# A nanobody against PtxB3, substitution by substitution

The nanobody covers a patch of PtxB3, a protein from Gammaproteobacteria, where a helix lies beside a loop. The helix offers mostly nonpolar side chains, with charged ones toward one end, and the loop presents a lysine, a phenylalanine and a threonine.

Target sequence: MTYNIWCVCGCGLGSSFALEMTAKPVLEKLGIDFSLNHTTVSEVLALKPDAIITSSSFSDAIKASASPEDAEKIITIQKFTDSNEMEEKLNKFFNHK

Starting nanobody: DVQLVESGGGLVQPGGSLRLSCAASGDTSGLFLMGWYRQAPGKQRELVATILSNGRIYYADSVKGRFTISRDNAKNTVYLQMNSLRPEDTAVYYCNALVEVSDSEFASYWGQGTLVTVSS

Predicted complex (target, then binder):
């Protein structure tokens, strides 16, 4: 199964890219099949994601428009450059859901 | 703040080469990555290549094998070597830097852009 994974943050086009660059090697290490891209709060739910990686502030913004099912797909990252946090949270989401 | 100064754009024939340079100055503490984007008329700005502070490099599929990003640590400068240029590479090329401000906040800095035209 190929997971459709989207990164969202609020600092313009480049900031979601920082989150994506931290997530990519972690997802590769987990050994799952995935696609990884970045998008905006307004667009992400229309992309029908399997998972959304974002900050706490953007998590709240996405949840304002999300069904309970969509809200369960949100993975909140505190420090975008912290590979250990990313690995812990992505492992929990994909392996122990 | 970070200032980015680009150079190296110009007019070149198909199959030709250009090297773009981007020198970073100012407060580069917290620099996470530098890279190149491009924007053709009527299109959205798209990623071309990036180099992270840890040395990891990524390329857009459309430029793999033709473009090479590199960094001169002594000059705080990144380069984009563009070979085998095609008319579809015609665009304004922008240098970009992302600097970590806080755990989840990044400041994005952009150069002024340098025009690359590939035409006979």
């Amino acid at each position: 199964m190929t997971y459709n994974i989207w990164c969202v943050c609020g600092c313009g086009l480049g900031s979601s890219f920082a989150l994506e660059m931290t997530a990519k090697p972690v997802l590769e290490k987990l050994g799952i099949d995935f696609s990884l891209n970045h998008t905006t709060v307004s667009e992400v739910l229309a992309l029908k994601p399997d998972a959304i990686i974002t900050s706490s502030s953007f998590s709240d913004a996405i949840k304002a428009s999300a069904s309970p099912e969509d809200a369960e797909k949100i993975i909140t990252i505190q420090k975008f450059t912290d590979s250990n946090e990313m690995e812990e949270k992505l492992n929990k989401f994909f392996n122990h859901k | 703040d970070v200032q980015l100064v680009e150079s190296g754009g110009g007019l070149v024939q198909p199959g030709g080469s250009l090297r773009l340079s981007c020198a970073a100055s100012g407060d580069t503490s917290g620099l996470f990555l530098m890279g190149w984007y491009r924007q053709a008329p009527g299109k959205q700005r798209e990623l071309v290549a990036t180099i992270l502070s840890n040395g990891r490099i990524y390329y857009a599929d459309s430029v793999k094998g033709r473009f090479t990003i590199s960094r001169d640590n002594a000059k705080n400068t990144v380069y984009l070597q563009m070979n085998s240029l095609r008319p579809e590479d015609t665009a304004v090329y922008y240098c970009n830097a992302l600097v970590e401000v806080s755990d989840s906040e990044f400041a994005s800095y952009w150069g002024q852009g340098t025009l690359v035209t590939v035409s006979s």

Numbering runs sequentially along each chain and follows no antibody scheme. However plausible they look, all structures and binding effects here are computed, not measured.

At the start, the binder's CDR2 lies along the target helix, while CDR1 and CDR3 touch both helix and loop. Each mutant is made from, and compared with, the parent sequence, meaning the best design so far.

## CDR2 on the helix, CDR3 on the loop

Binder Arg56 rests against target Pro25. What does R56Y do?

Result: The mutant is a better predicted binder and becomes the parent sequence. Tyr56 keeps the proline contact and adds a hydrogen bond to target Glu28. Its ring probably suits the nonpolar proline while holding the hydroxyl within reach of the carboxylate.

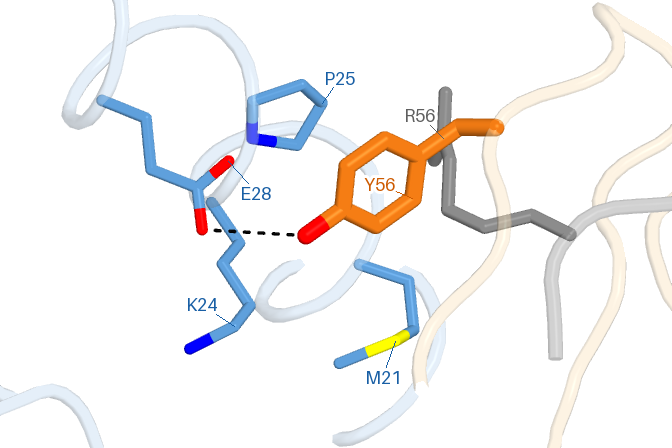
R56Y, with the old side chain gray, the new one orange, and target Met21, Lys24, Pro25 and Glu28 blue. Only one of the repeated predictions is pictured each time, with dashes for its possible hydrogen bonds; some don't hold up in repeat predictions, and the text doesn't count them.

Binder Tyr56 now touches target Pro25 and bonds to Glu28. How does Y56F, which removes only the hydroxyl, fare?

Result: It is predicted to impair binding severely. The nanobody can no longer be placed reliably. Losing the hydrogen bond is a likely contributor, though it hardly explains the size of the drop, since the starting design also lacks that bond.

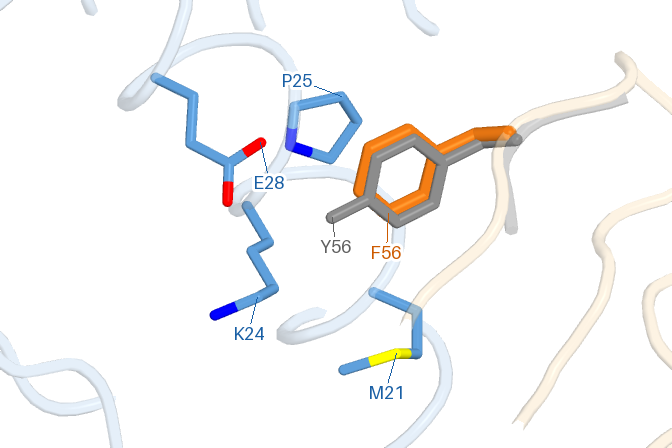
Y56F beside target Met21, Lys24, Pro25 and Glu28.

In CDR3, binder Ser104 lies against target Phe80 and makes a backbone hydrogen bond to target Ser15. What follows from S104T?

Result: This mutant comes out ahead in the prediction, and S104T is carried forward. The contacts are unchanged and do not explain the gain. Threonine's branched side chain may steady the loop or fit the phenylalanine more closely.

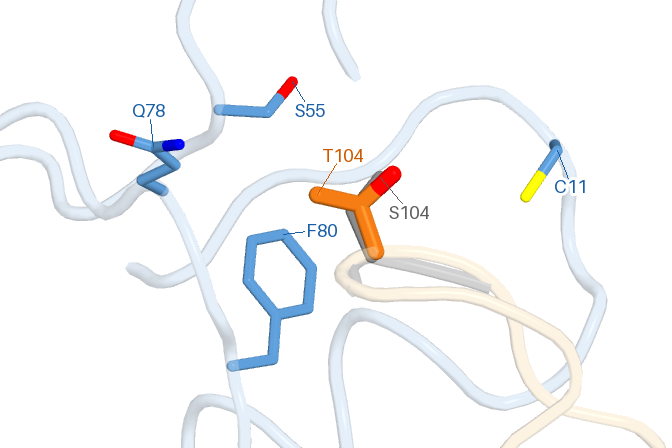
S104T near target Cys11, Ser55, Gln78 and Phe80.

Binder Tyr56 meets target Pro25 and Glu28, binder Tyr58 leans on target Lys24, and binder Glu105 grazes target Ser15. What is the effect of Y56E+Y58D+E105H?

Result: The combination is expected to hurt greatly, and no trustworthy complex emerges. Replacing both rings with acids plausibly removes packing and puts negative charge near target Glu28, but no single substitution can be blamed.

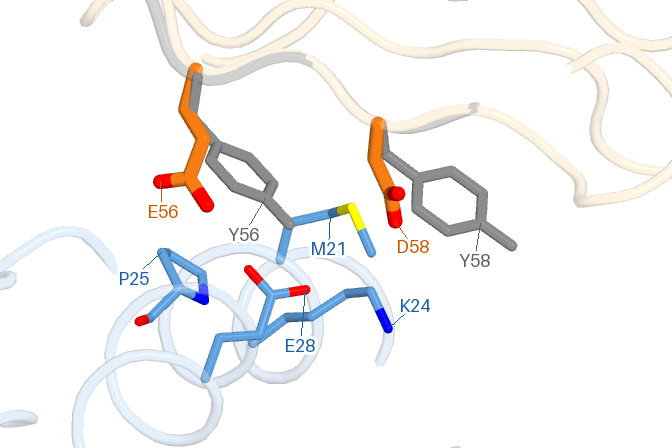
Y56E+Y58D laid onto the parent's pose, with target Met21, Lys24, Pro25 and Glu28.

## CDR3 around target Lys79 and Phe80

Binder Asp103 forms a salt bridge with target Lys79 and a backbone-to-backbone hydrogen bond with Phe80. Binder Phe106 nestles among target Ser15, Ala18, Phe80 and Thr81, while binder Ser108 has no lasting contact. How does D103N+F106L+S108L compare?

Result: It is a poorer predicted binder. Asn103 keeps the backbone bond but loses the salt bridge, and Leu106 retains packing only with target Ala18 and Thr81. Leu108 brushes target Gly14, and binder Glu100 gains contact with target Thr81. The lost charge, the lost ring or both could be responsible.

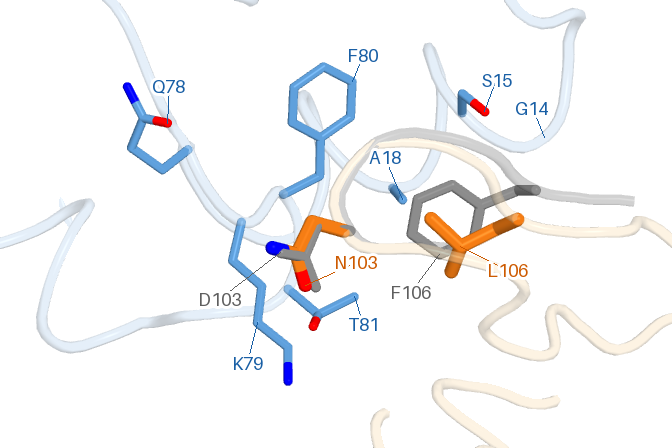
D103N+F106L among target Ser15, Ala18, Lys79, Phe80 and Thr81.

Binder Thr104 contacts target Phe80 and bonds through its backbone to target Ser15. What happens with T104P?

Result: The mutant falls far behind in the prediction, with no dependable bound arrangement. Proline restricts the backbone and lacks an amide hydrogen, so it may disturb the loop shape that supports these contacts.

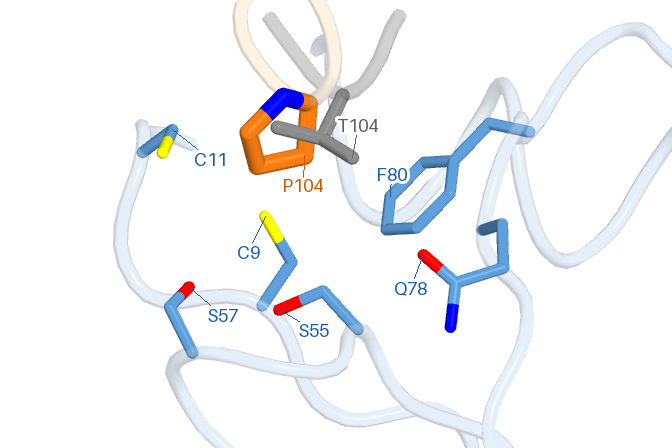
T104P near target Cys11, Ser55, Gln78 and Phe80.

Binder Glu100 also forms a salt bridge with target Lys79. What does E100R do?

Result: A large loss of binding is predicted, and the nanobody's placement becomes uncertain. Reversing the charge probably turns attraction to the lysine into repulsion.

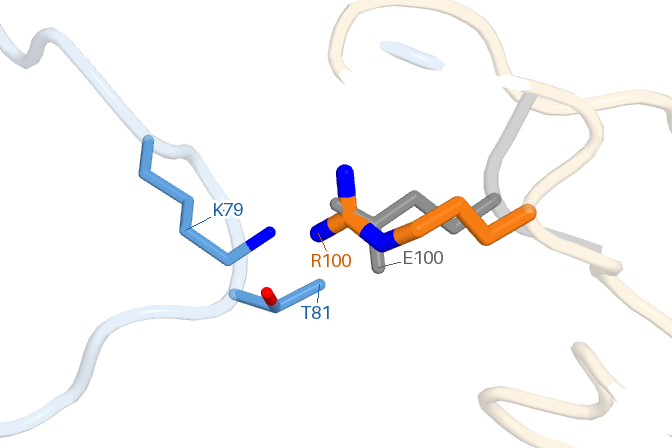
E100R laid onto the parent's pose, with target Lys79 and Thr81.

## The helix and its surroundings

Binder Ile57 sits between the CDR2 tyrosines without consistently touching the target. How does I57T fare?

Result: Predicted binding is essentially unchanged, and the parent sequence keeps isoleucine. Thr57 makes no lasting contact either, which probably explains the indifference.

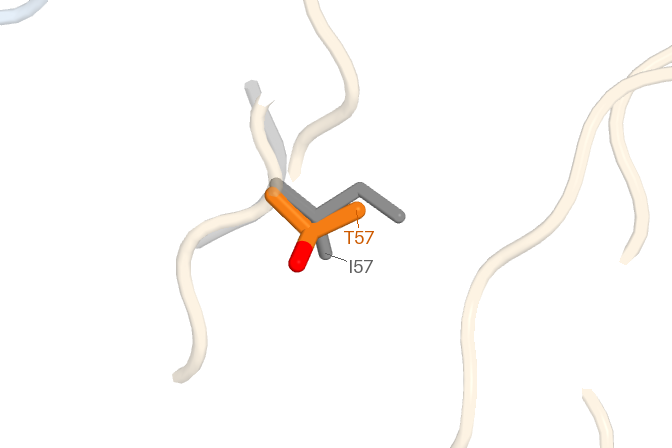
I57T, with no target residue close enough to draw.

Binder Tyr56 spans target Pro25 and Glu28. What is the effect of Y56K?

Result: This is a much poorer predicted binder, with no reliable position on the target. Lysine could in principle pair with the glutamate, but its flexible chain may reproduce neither the ring's packing nor the placement of its hydroxyl.

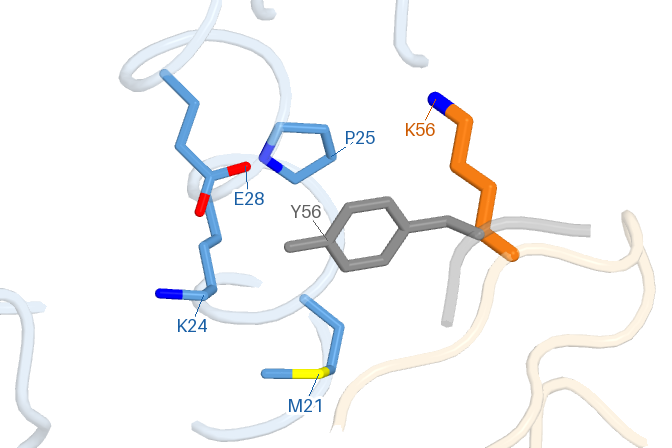
Y56K beside target Met21, Lys24, Pro25 and Glu28.

Binder Phe106 sits between target Ser15 and Ala18 in the helix and Phe80 and Thr81 in the loop. What follows from F106E?

Result: The substitution is expected to hurt badly, and no convincing complex is found. Glutamate likely leaves this space underfilled and brings in a charge that is costly to bury.

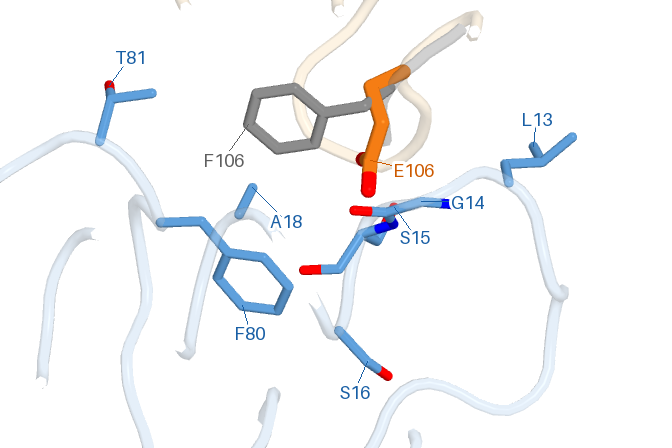
F106E laid onto the parent's pose, with target Ser15, Ala18, Phe80 and Thr81.

Binder Leu52 touches target Met21, binder Tyr56 engages target Pro25 and Glu28, and binder Asp103 pairs with target Lys79. How does L52V+Y56D+D103S compare?

Result: It comes out far behind in the prediction and cannot be positioned with confidence. An acid near target Glu28 and the loss of a partner for Lys79 are both plausible causes, but their effects cannot be separated from each other or from that of L52V.

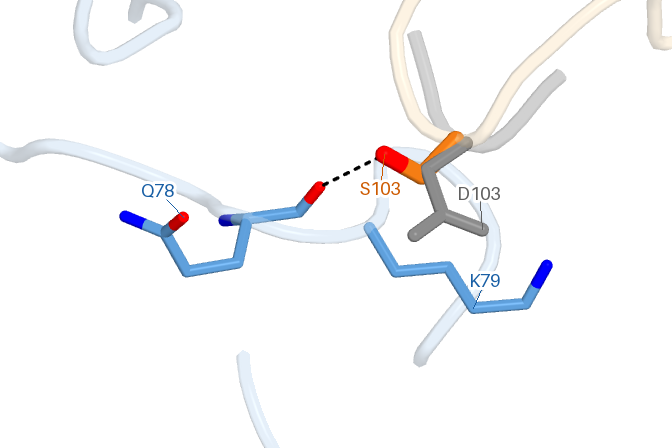
D103S beside target Gln78 and Lys79.

Binder Thr104 lies against target Phe80, its backbone bonded to target Ser15. What does T104W do?

Result: It is predicted to impair binding sharply, leaving no credible bound structure. Tryptophan may simply be too bulky to fit without displacing CDR3.

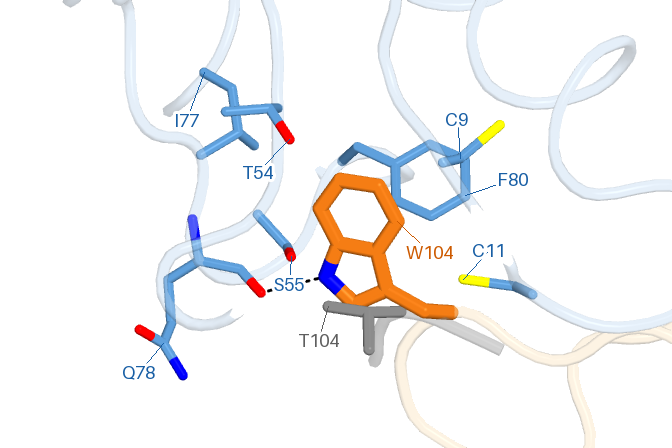
T104W among target Cys9, Cys11, Ser55, Gln78 and Phe80.

## CDR1 and the neighbouring binder loops

In CDR1, binder Phe32 covers target Ala18 and Thr81. What happens with F32T?

Result: The mutant is a far poorer predicted binder, and where it would sit is unclear. Threonine is probably too short to bridge helix and loop as the ring does.

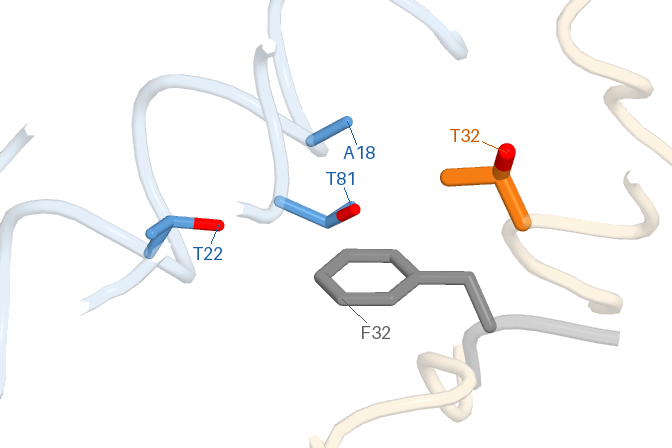
F32T near target Ala18, Thr22 and Thr81.

Binder Leu31 and Ser53 have no persistent target contact, while binder Leu52 rests on target Met21. How does L31I+L52V+S53N fare?

Result: The set is predicted to improve binding, and all three substitutions enter the parent sequence. Ile31 and Asn53 still make no steady contact, and Val52 only skims the methionine, so these contacts do not explain the gain. A subtle change in loop shape is possible, but no substitution can be credited alone.

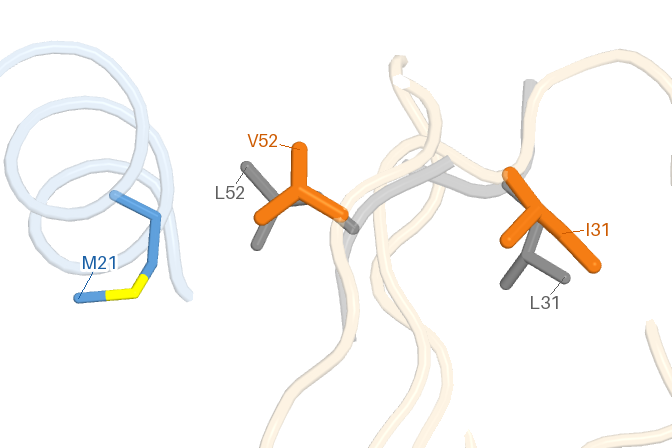
L31I+L52V with target Met21.

In this parent sequence, Tyr56 lies against target Lys24, Pro25 and Glu28 and still hydrogen-bonds to the glutamate. What is the effect of Y56R?

Result: The return to arginine is expected to hurt. Arg56 touches target Pro25 and forms a salt bridge with Glu28, while binder Tyr58 gains contact with target Met21. These apparently fail to make up for tyrosine's broader packing and hydrogen bond.

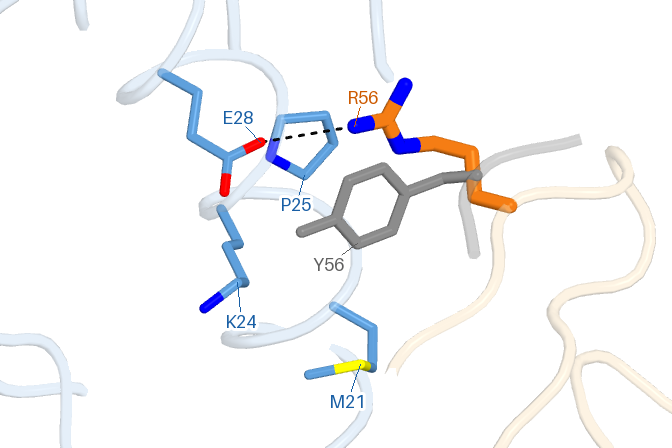
Y56R beside target Met21, Lys24, Pro25 and Glu28.

Binder Tyr56 meets target Lys24, Pro25 and Glu28, binder Thr104 meets target Ser15 and Phe80, and binder Ser108 has no regular partner. What follows from Y56F+T104K+S108R?

Result: This mutant comes out far behind in the prediction. Phe56 touches target Met21, Lys24 and Pro25 but has no bond to Glu28. Lys104 keeps the old contacts, reaches target Ser55 and Gln78, and bonds to the latter's backbone, while Arg108 grazes target Gly14 and Phe17. Meanwhile binder Asp103, though unchanged, loses its hold on target Lys79 and Phe80. That disruption and the missing hydroxyl may outweigh the new contacts, although the individual effects are unresolved.

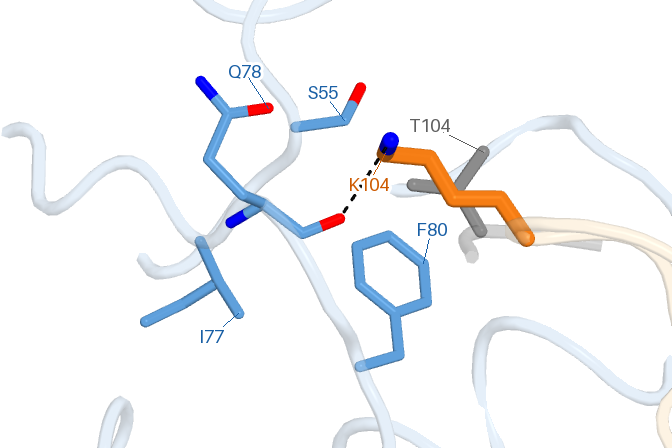
T104K near target Ser55, Ile77, Gln78 and Phe80.

## The whole interface

The best design carries L31I+L52V+S53N+R56Y+S104T. It is a far better predicted binder than the starting nanobody, and its interface is modelled with moderate confidence.

Final sequence: DVQLVESGGGLVQPGGSLRLSCAASGDTSGIFLMGWYRQAPGKQRELVATIVNNGYIYYADSVKGRFTISRDNAKNTVYLQMNSLRPEDTAVYYCNALVEVSDTEFASYWGQGTLVTVSS

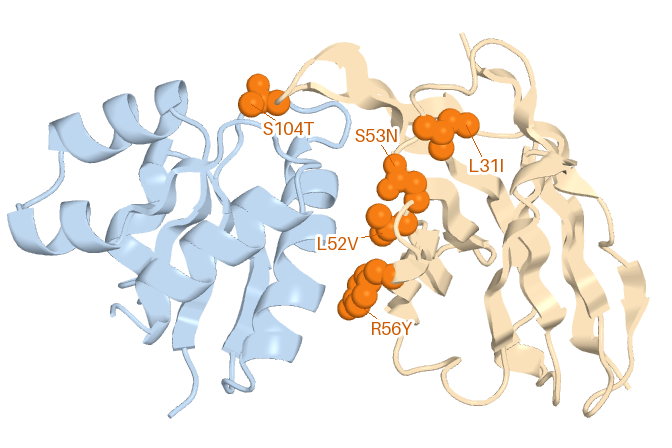
The final complex, with the target pale blue, the binder pale orange and side chains that differ from the start as orange spheres.

The predictions favor aromatic rings at binder positions 32 and 106, where phenylalanines bridge the target's helix and loop. At binder position 56 they favor tyrosine, which combines packing against target Pro25 with a hydrogen bond to Glu28. They also favor acids facing target Lys79, with direct evidence for binder Glu100 and only combined substitutions to support Asp103. At binder position 104, the small, branched threonine does best among the residues tried.

In the final model, binder Leu33, Leu47 and Thr50 also gather around target Phe17, binder Leu98 meets target Gly14 and Ala18, and binder Asn54 bonds to target Ser83, although none of these positions is tested. Binder Tyr58, which rests on target Lys24, is never changed alone. Binder Ile31, Val52 and Asn53 are favored only as a group.

On the binder, the predictions argue against replacing Tyr56, shrinking Phe32 to threonine, or placing an acid at 106, a positive charge at 100, or proline or a bulky side chain at 104.